Client: The target is SufE, a bacterial protein associated with Fe-S metabolism: MTAKDKKQALLTELAHFKDAQQRFAYVVEQGRRQEPLKETFKIDAYRVEGCLAKLWLVSEFKEGKCYFHTDSESAIMKGISTVLCNFYSDLTPLEIVSHDPSFLAEVGITQHLTPNRRNGLARVWEKIRDYAQTQLTSVSEPKRKLE
My starting design is an 84-residue minibinder: SEKMREEIDRLFDKVLKRIIEENDDELSDRFILMVTSHKNQEELLLTLKVFDKLDAKGMRKMLKLFEKDPAKFMEKIKKLVKKQ

This is the structural model for those sequences.
């Protein structure tokens, strides 16, 4: 499924919720259903700096695609970060760097966050984007043309 | 009850906007969690009408009660609505 297809699917799913509190209920439930990170991953190396609520992001690259896992002390931040991680997982590095998380504003989530929460989510996106950028540099080396 | 849903949405936005203006991340999180846990829309509407009249200190007191004993929270909400 391409990033374009994933965005449309998410917007369609969230369109079933007519008001903001219902969309937040969906987001909170996504975080609750997500398996918590093992305590061994809740270390400073995986912590997202600049997020006032403790939030961890674990990134991996497998078979040409990125995968992201998160946890947080804030149920709200965990919910929204889980939505981000689920969106950007199973995408190529190029797809990730080409598609910012503007869909969160489109569904009305970001305007109901405090400035600190919005800033924390921006830090999460930066970590996802930077990870994908690193993989893109490693994968984008031109193959030699056989003659 | 489309009118009730519209009033819930309006009050949710109004109360949350005031919390955001106070730059209180914990209060914002706790308020959203309390709202999203309600399954009864009539009770949610009463709750939001009460919260619309509370300052941040009053909100924290009511959220603490909700988190400890949701049944007593709802009894208190209904009593406060009658005084309004």
């Amino acid at each position: 499924m391409t990033a374009k297809d994933k965005k449309q699917a998410l917007l369609t799913e969230l369109a079933h919720f007519k008001d903001a509190q219902q969309r937040f209920a969906y987001v909170v439930e996504q975080g609750r259903r997500q398996e918590p990170l093992k305590e061994t991953f809740k270390i400073d190396a995986y912590r997202v700096e600049g997020c006032l609520a403790k939030l961890w992001l674990v990134s991996e690259f497998k078979e040409g695609k990125c995968y992201f896992h998160t946890d947080s002390e804030s149920a709200i931040m965990k919910g929204i970060s889980t939505v981000l991680c689920n969106f950007y997982s199973d995408l190529t590095p190029l797809e990730i760097v080409s598609h910012d998380p503007s869909f969160l504003a489109e569904v009305g989530i970001t305007q109901h966050l405090t400035p600190n929460r919005r800033n924390g989510l921006a830090r999460v996106w930066e970590k996802i984007r930077d990870y994908a950028q690193t993989q893109l540099t490693s994968v984008s080396e031109p193959k030699r043309k056989l003659e | 009850s489309e009118k009730m849903r519209e009033e819930i949405d309006r009050l949710f936005d109004k109360v949350l906007k005031r919390i955001i203006e106070e730059n209180d991340d914990e209060l914002s999180d706790r308020f959203i969690l309390m709202v999203t846990s309600h399954k009864n829309q009539e009770e949610l509407l009463l709750t939001l009408k009460v919260f619309d009249k509370l300052d941040a200190k009053g909100m924290r007191k009511m959220l603490k009660l909700f988190e400890k004993d949701p049944a007593k929270f709802m009894e208190k909400i209904k009593k406060l609505v009658k005084k309004q």
How does it sit?

Consultant: The structures and binding effects here are a model's predictions, presumably reasonable but not measured. The binder docks through its first two helices. On helix 1, Phe12 lies against the target's Ala20, Gln21 and Phe24, while Asp13, Leu16 and Ile20 gather around target His112. On helix 2, Ile32, Leu33 and Thr36 cover a hydrophobic patch that includes target Phe24 and Ile76, and Asp25 and Asp29 meet polar residues around target Arg117.

Client: What does Asp24Pro do to the binder?

Consultant: It scores far below the start. This loop residue only grazes target Thr114, and proline makes no lasting contact. Binder Ile20 also loses target Leu113, so the rigid proline may distort the turn between the helices.

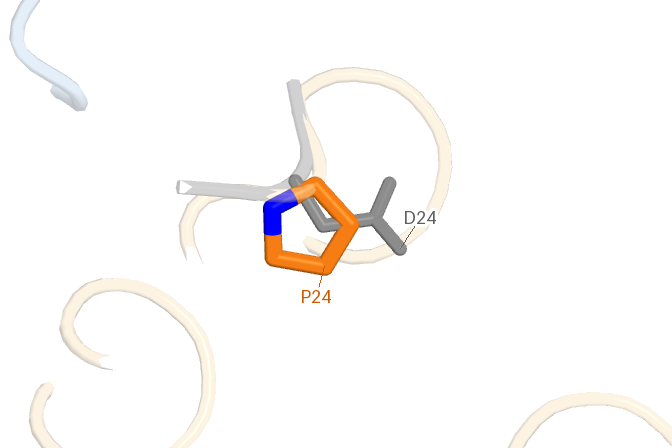
Asp24Pro is shown with the old side chain gray and the new one orange; target residues, blue in other close-ups, are too distant to appear. The close-ups each come from a single predicted structure, whose polar contacts are dashed; the discussion ignores those that don't recur across predictions.

Client: And Leu33Ile, in helix 2?

Consultant: That variant scores level with the start, so leucine stays. Both isomers touch target Val28, Ala75 and Ile76, a patch that seems to accept either shape.

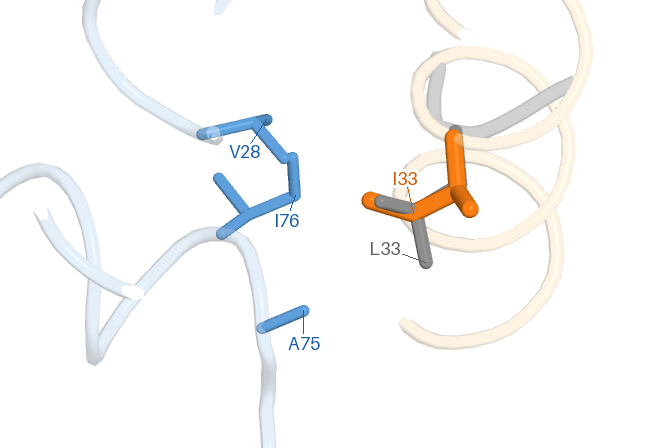
Leu33Ile is shown beside target Val28, Ala75 and Ile76.

Client: What about Leu44Gln, in helix 3?

Consultant: It is expected to reduce affinity. Leucine hardly reaches target Gln21, whereas glutamine hydrogen-bonds to it, so the contacts don't explain the drop.

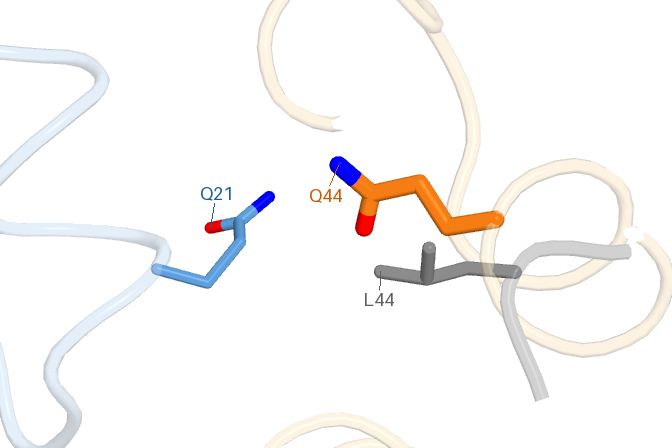
Leu44Gln appears with target Gln21.

Client: How does Ile20Tyr fare?

Consultant: It scores far below the starting design. Isoleucine nestles against target His112, Leu113 and Thr114; tyrosine keeps only Thr114 and adds Pro115. The ring is probably too large for the original niche.

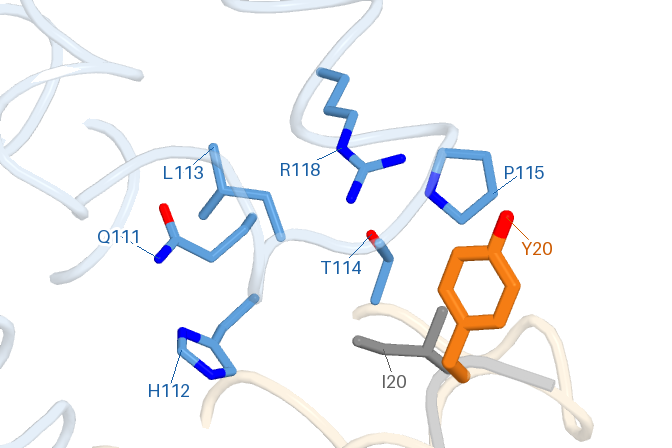
Ile20Tyr is shown near target His112, Leu113, Thr114 and Pro115.

Client: And Asp25Glu?

Consultant: This mutation is expected to reduce affinity sharply. Aspartate hydrogen-bonds to target Thr114 and Asn116. Glutamate gains a salt bridge to target Arg117 but gives up the Thr114 bond, and binder Ile20 loses target Leu113. With the charge unchanged, length appears to matter.

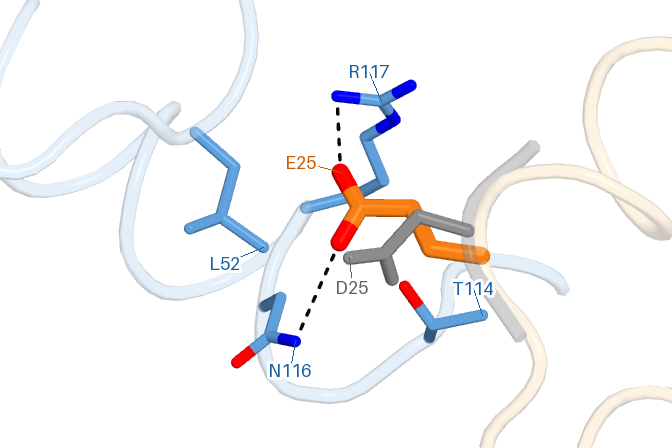
Asp25Glu is drawn among target Leu52, Thr114, Asn116 and Arg117.

Client: What happens with Ile32Met?

Consultant: The variant scores below the start. Methionine still touches target Phe24 and Ile76, but contacts shift elsewhere, and binder Phe12 parts from that phenylalanine. The longer, flexible chain may unsettle nearby packing.

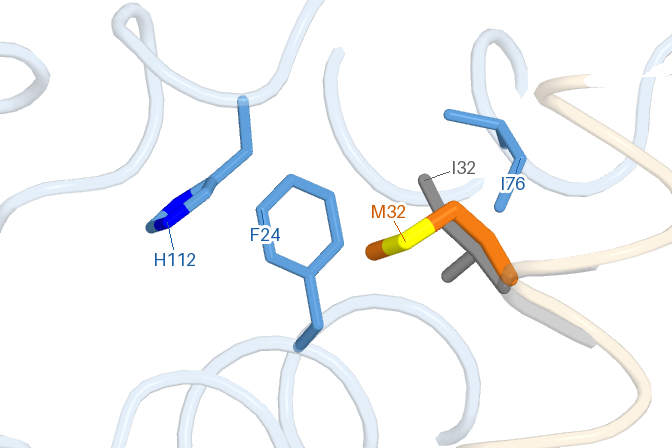
Ile32Met appears with target Phe24, Ile76 and His112.

Client: What about Thr36Val, Leu46Lys and Phe66His together?

Consultant: They score above the start, and all three carry forward as the best design so far. Valine keeps threonine's contacts with target Phe24 and Ala25, replacing a hydroxyl with a methyl that plausibly suits these nonpolar partners. Binder Phe12 trades target Gln21 for His112, and the backbone at binder Val35 and His38 now hydrogen-bonds to that glutamine. Positions 46 and 66, in helices 3 and 4, make no stable target contact before or after. Still, no single mutation can take the credit.

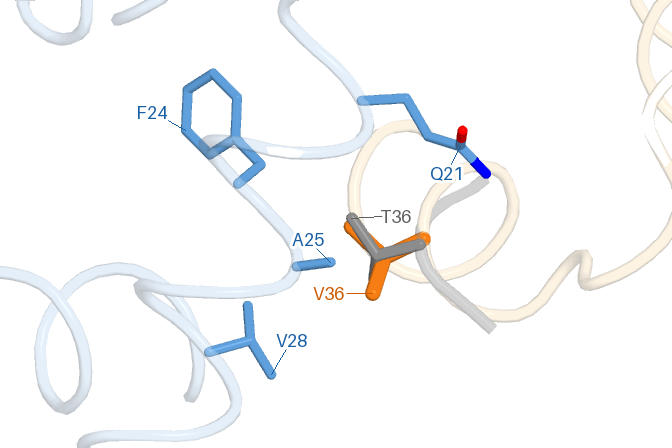
Thr36Val is shown with target Gln21, Phe24, Ala25 and Val28.

Client: From there, what does Phe12Tyr do?

Consultant: It scores far below the best design so far. Phenylalanine touches target Ala20, Phe24 and His112, while tyrosine retains only Ala20. The added hydroxyl seems to keep the ring from settling in the same place.

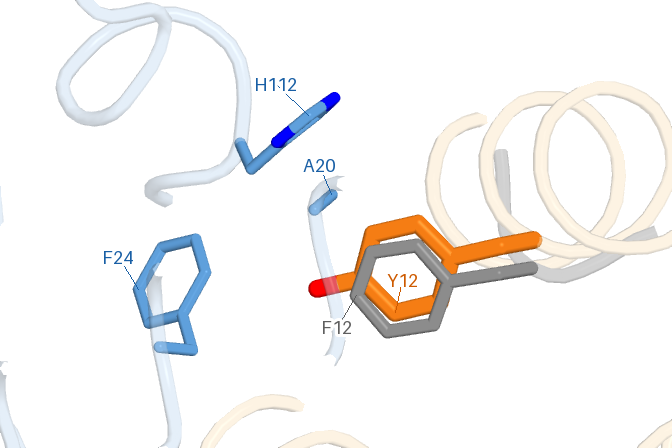
Phe12Tyr is drawn beside target Ala20, Phe24 and His112.

Client: And Phe12His with Asp25Tyr and Val35Tyr?

Consultant: Together they are expected to reduce affinity greatly. No reliable pose emerges, so the new contacts are unknown. Losing both the binder's Phe12 packing and its Asp25 polar bonds is a plausible cause.

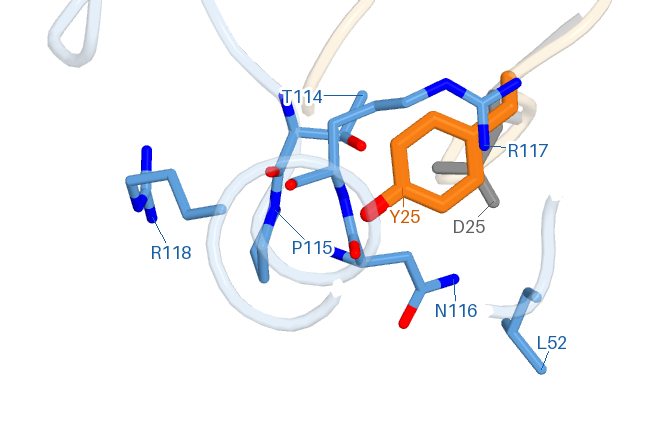
Asp25Tyr is laid onto the earlier pose, near target Thr114, Asn116 and Arg117.

Client: How about Val35Phe alone?

Consultant: Predicted affinity is essentially unchanged, and valine stays. The ring adds contact with target Ala20 and keeps the hydrogen bond to target Gln21, which is made through the backbone.

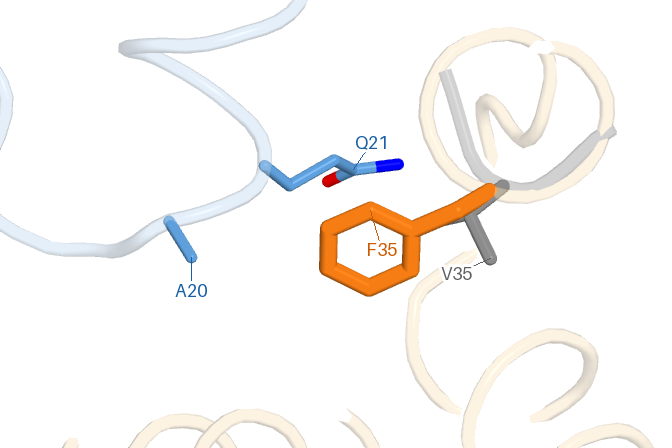
Val35Phe appears with target Ala20 and Gln21.

Client: What of Arg5Leu, Phe12Tyr and Asp13Phe, all in helix 1?

Consultant: That variant scores below the best design so far. Leu5 rests on target Lys18, which arginine only brushed. Phe13 spreads over target Ala20, Gln111 and His112 but cannot make aspartate's hydrogen bond to the histidine; Tyr12 supplies one instead. The binder's Tyr12 and Val36 both miss target Phe24, so the gains may come at the expense of the hydrophobic patch.

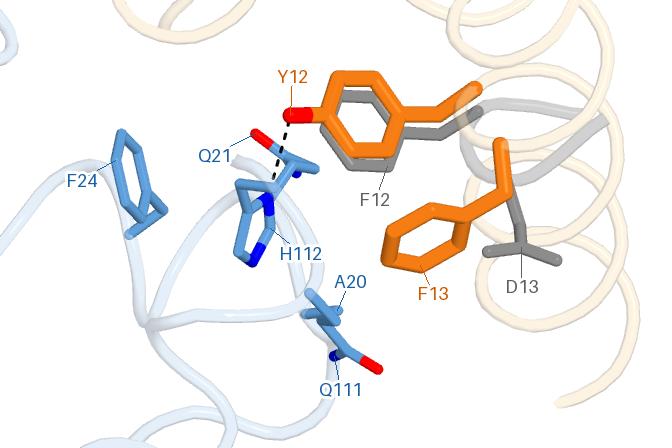
Phe12Tyr and Asp13Phe are shown with target Ala20, Gln21, Phe24, Gln111 and His112.

Client: And Asp29Lys?

Consultant: It scores far below the best design so far, with no dependable pose. Aspartate hydrogen-bonds to target Ser74 and forms a salt bridge with target Arg117, which would presumably repel a lysine.

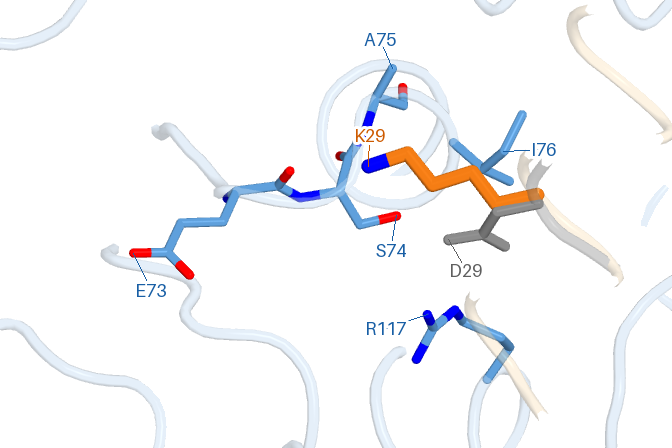
Asp29Lys is laid onto the earlier pose, beside target Ser74, Ile76 and Arg117.

Client: What do Asp9Glu, Ile20Val and Val36Leu do?

Consultant: They are expected to reduce affinity. Glu9 loses aspartate's hydrogen bond to the backbone of target Ala20 while staying near the like charge of target Asp19. Val20 keeps isoleucine's partners, and Leu36 adds target Val28, but binder Phe12 and Leu33 each lose contact elsewhere. The blame can't be divided from this variant.

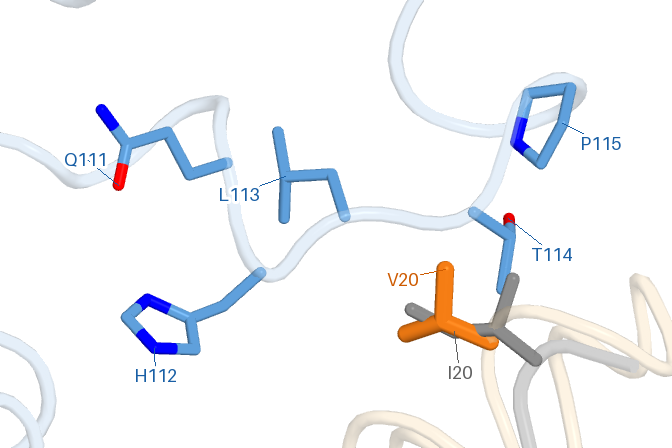
Ile20Val is drawn with target His112, Leu113 and Thr114.

Client: How does Ser28Thr, in helix 2, compare?

Consultant: It scores far below the best design so far. Serine skims target His112 and Thr114; threonine presses on the latter, and binder Val35 loses its backbone bond to target Gln21. Perhaps the extra methyl nudges the helix out of place.

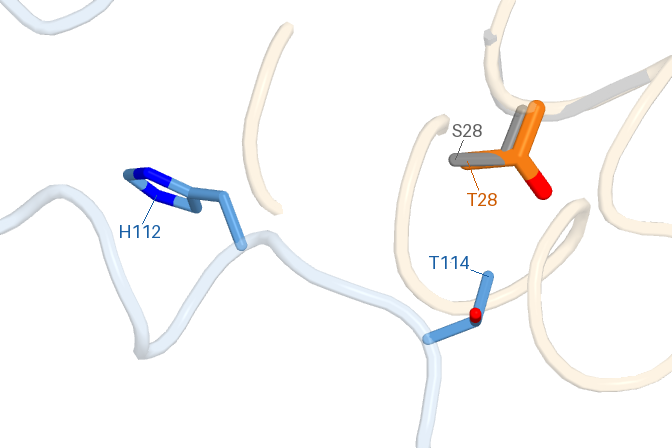
Ser28Thr appears beside target His112 and Thr114.

Client: And Asn23Val, Asp25Pro and Leu33Met?

Consultant: This combination is expected to reduce affinity severely, and its pose is too uncertain to read. Proline removes the carboxylate facing target Arg117 and could strain the start of helix 2, though the other mutations may contribute.

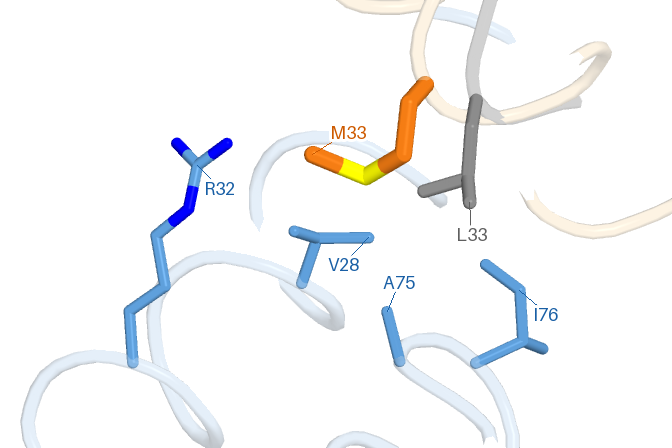
Leu33Met is laid onto the earlier pose, near target Val28, Arg32, Ala75 and Ile76.

Client: What about Val36Leu by itself?

Consultant: Leucine scores below valine. It reaches target Val28 as well as Phe24 and Ala25, but binder Phe12 loses target His112 and binder Val35 loses target Gln21. The larger side chain may prop the surfaces apart.

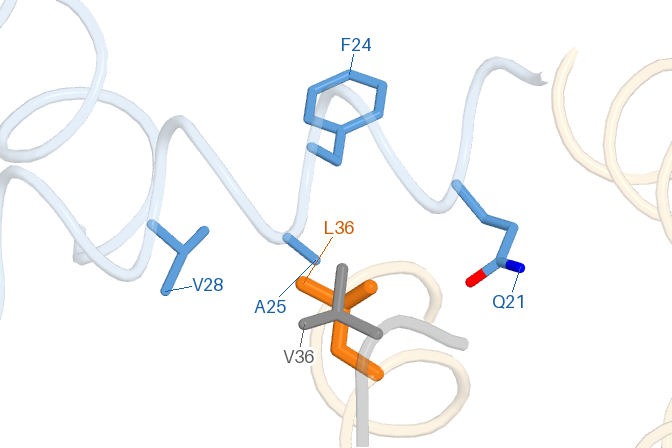
Val36Leu is shown with target Gln21, Phe24, Ala25 and Val28.

Client: And Asp25Tyr with Asp29Thr and Leu44Lys?

Consultant: The variant scores below the best design so far and docks differently. Tyr25 lies against target Arg32, Thr29 just reaches target Ala25, and Lys44 lacks leucine's contact with target Gln21. Both salt bridges to target Arg117 are gone, suggesting that they help set the orientation.

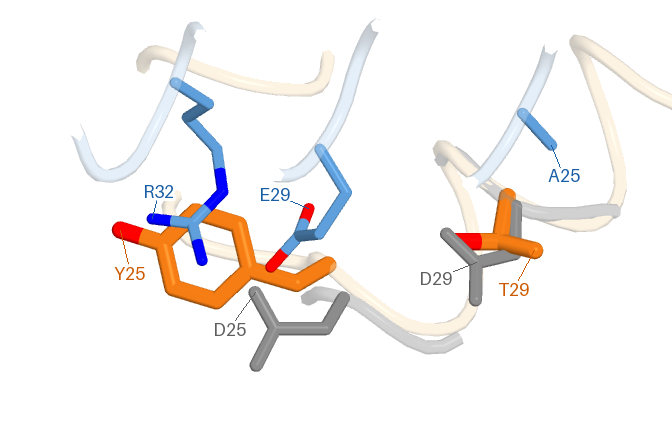
Asp25Tyr and Asp29Thr appear near target Ala25, Glu29 and Arg32, with the old binder laid onto the new pose.

Client: What does Leu16Ile do?

Consultant: It is expected to enhance affinity and joins the best design so far. Both side chains lean from helix 1 onto target His112, so the contacts don't explain the gain; isoleucine's branching may simply fit better.

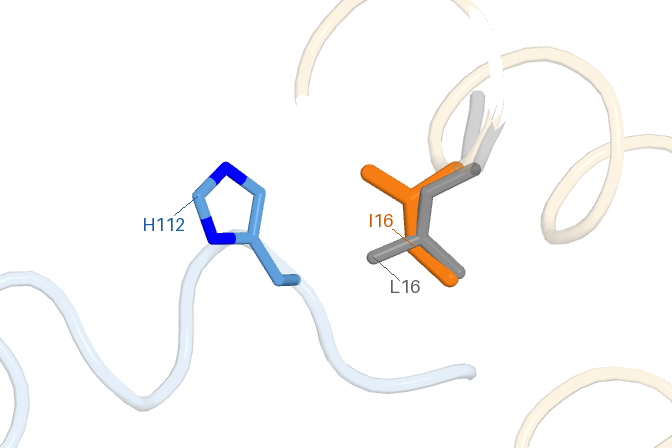
Leu16Ile is drawn beside target His112.

Client: How about Arg5Asn, Phe12Glu and Asp13Glu?

Consultant: They score far below the best design so far and yield no trustworthy pose. Glu12 would put a charge where the ring met target Ala20, Phe24 and His112, a likely cost, although this variant doesn't isolate it.

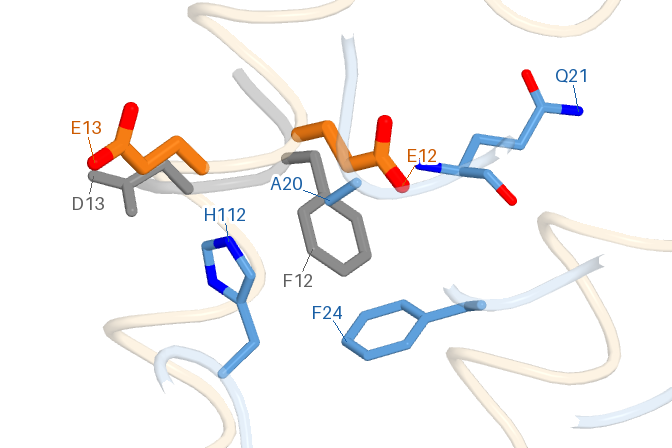
Phe12Glu and Asp13Glu are shown with target Ala20, Gln21, Phe24 and His112.

Client: Which design is best overall?

Consultant: The one carrying Leu16Ile, Thr36Val, Leu46Lys and Phe66His, which scores far above the start and has a confidently predicted interface: SEKMREEIDRLFDKVIKRIIEENDDELSDRFILMVVSHKNQEELLKTLKVFDKLDAKGMRKMLKLHEKDPAKFMEKIKKLVKKQ

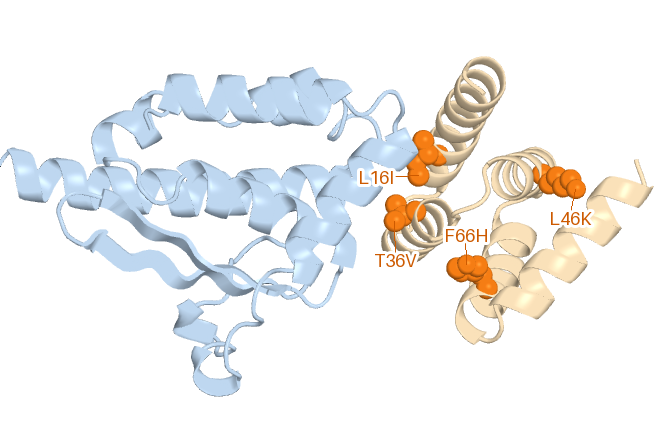
The final complex shows the target pale blue and the binder pale orange, with side chains that differ from the start as orange spheres.

Client: So what does this target want from a binder?

Consultant: The predictions favor closely fitted hydrophobic side chains beside a pair of short acidic ones. On binder helix 1, that means Phe12 spanning target Ala20, Phe24 and His112, with isoleucines at 16 and 20 against the histidine. Binder Asp9 and Asp13 add hydrogen bonds, though neither is changed alone.

On helix 2, they favor Asp25 and Asp29 facing target Arg117, a small serine at 28, and Ile32, leucine or isoleucine at 33, and Val36 over the hydrophobic patch. Position 35 bonds to target Gln21 through the backbone and accepts valine or phenylalanine.

They disfavor proline at binder position 24, glutamate at 25, lysine at 29, glutamine at 44, polar groups at 12, and larger or longer side chains at 20, 28, 32 and 36. Several of these make a new contact yet score below the design they came from, so preserving the existing fit appears to matter more than reaching further.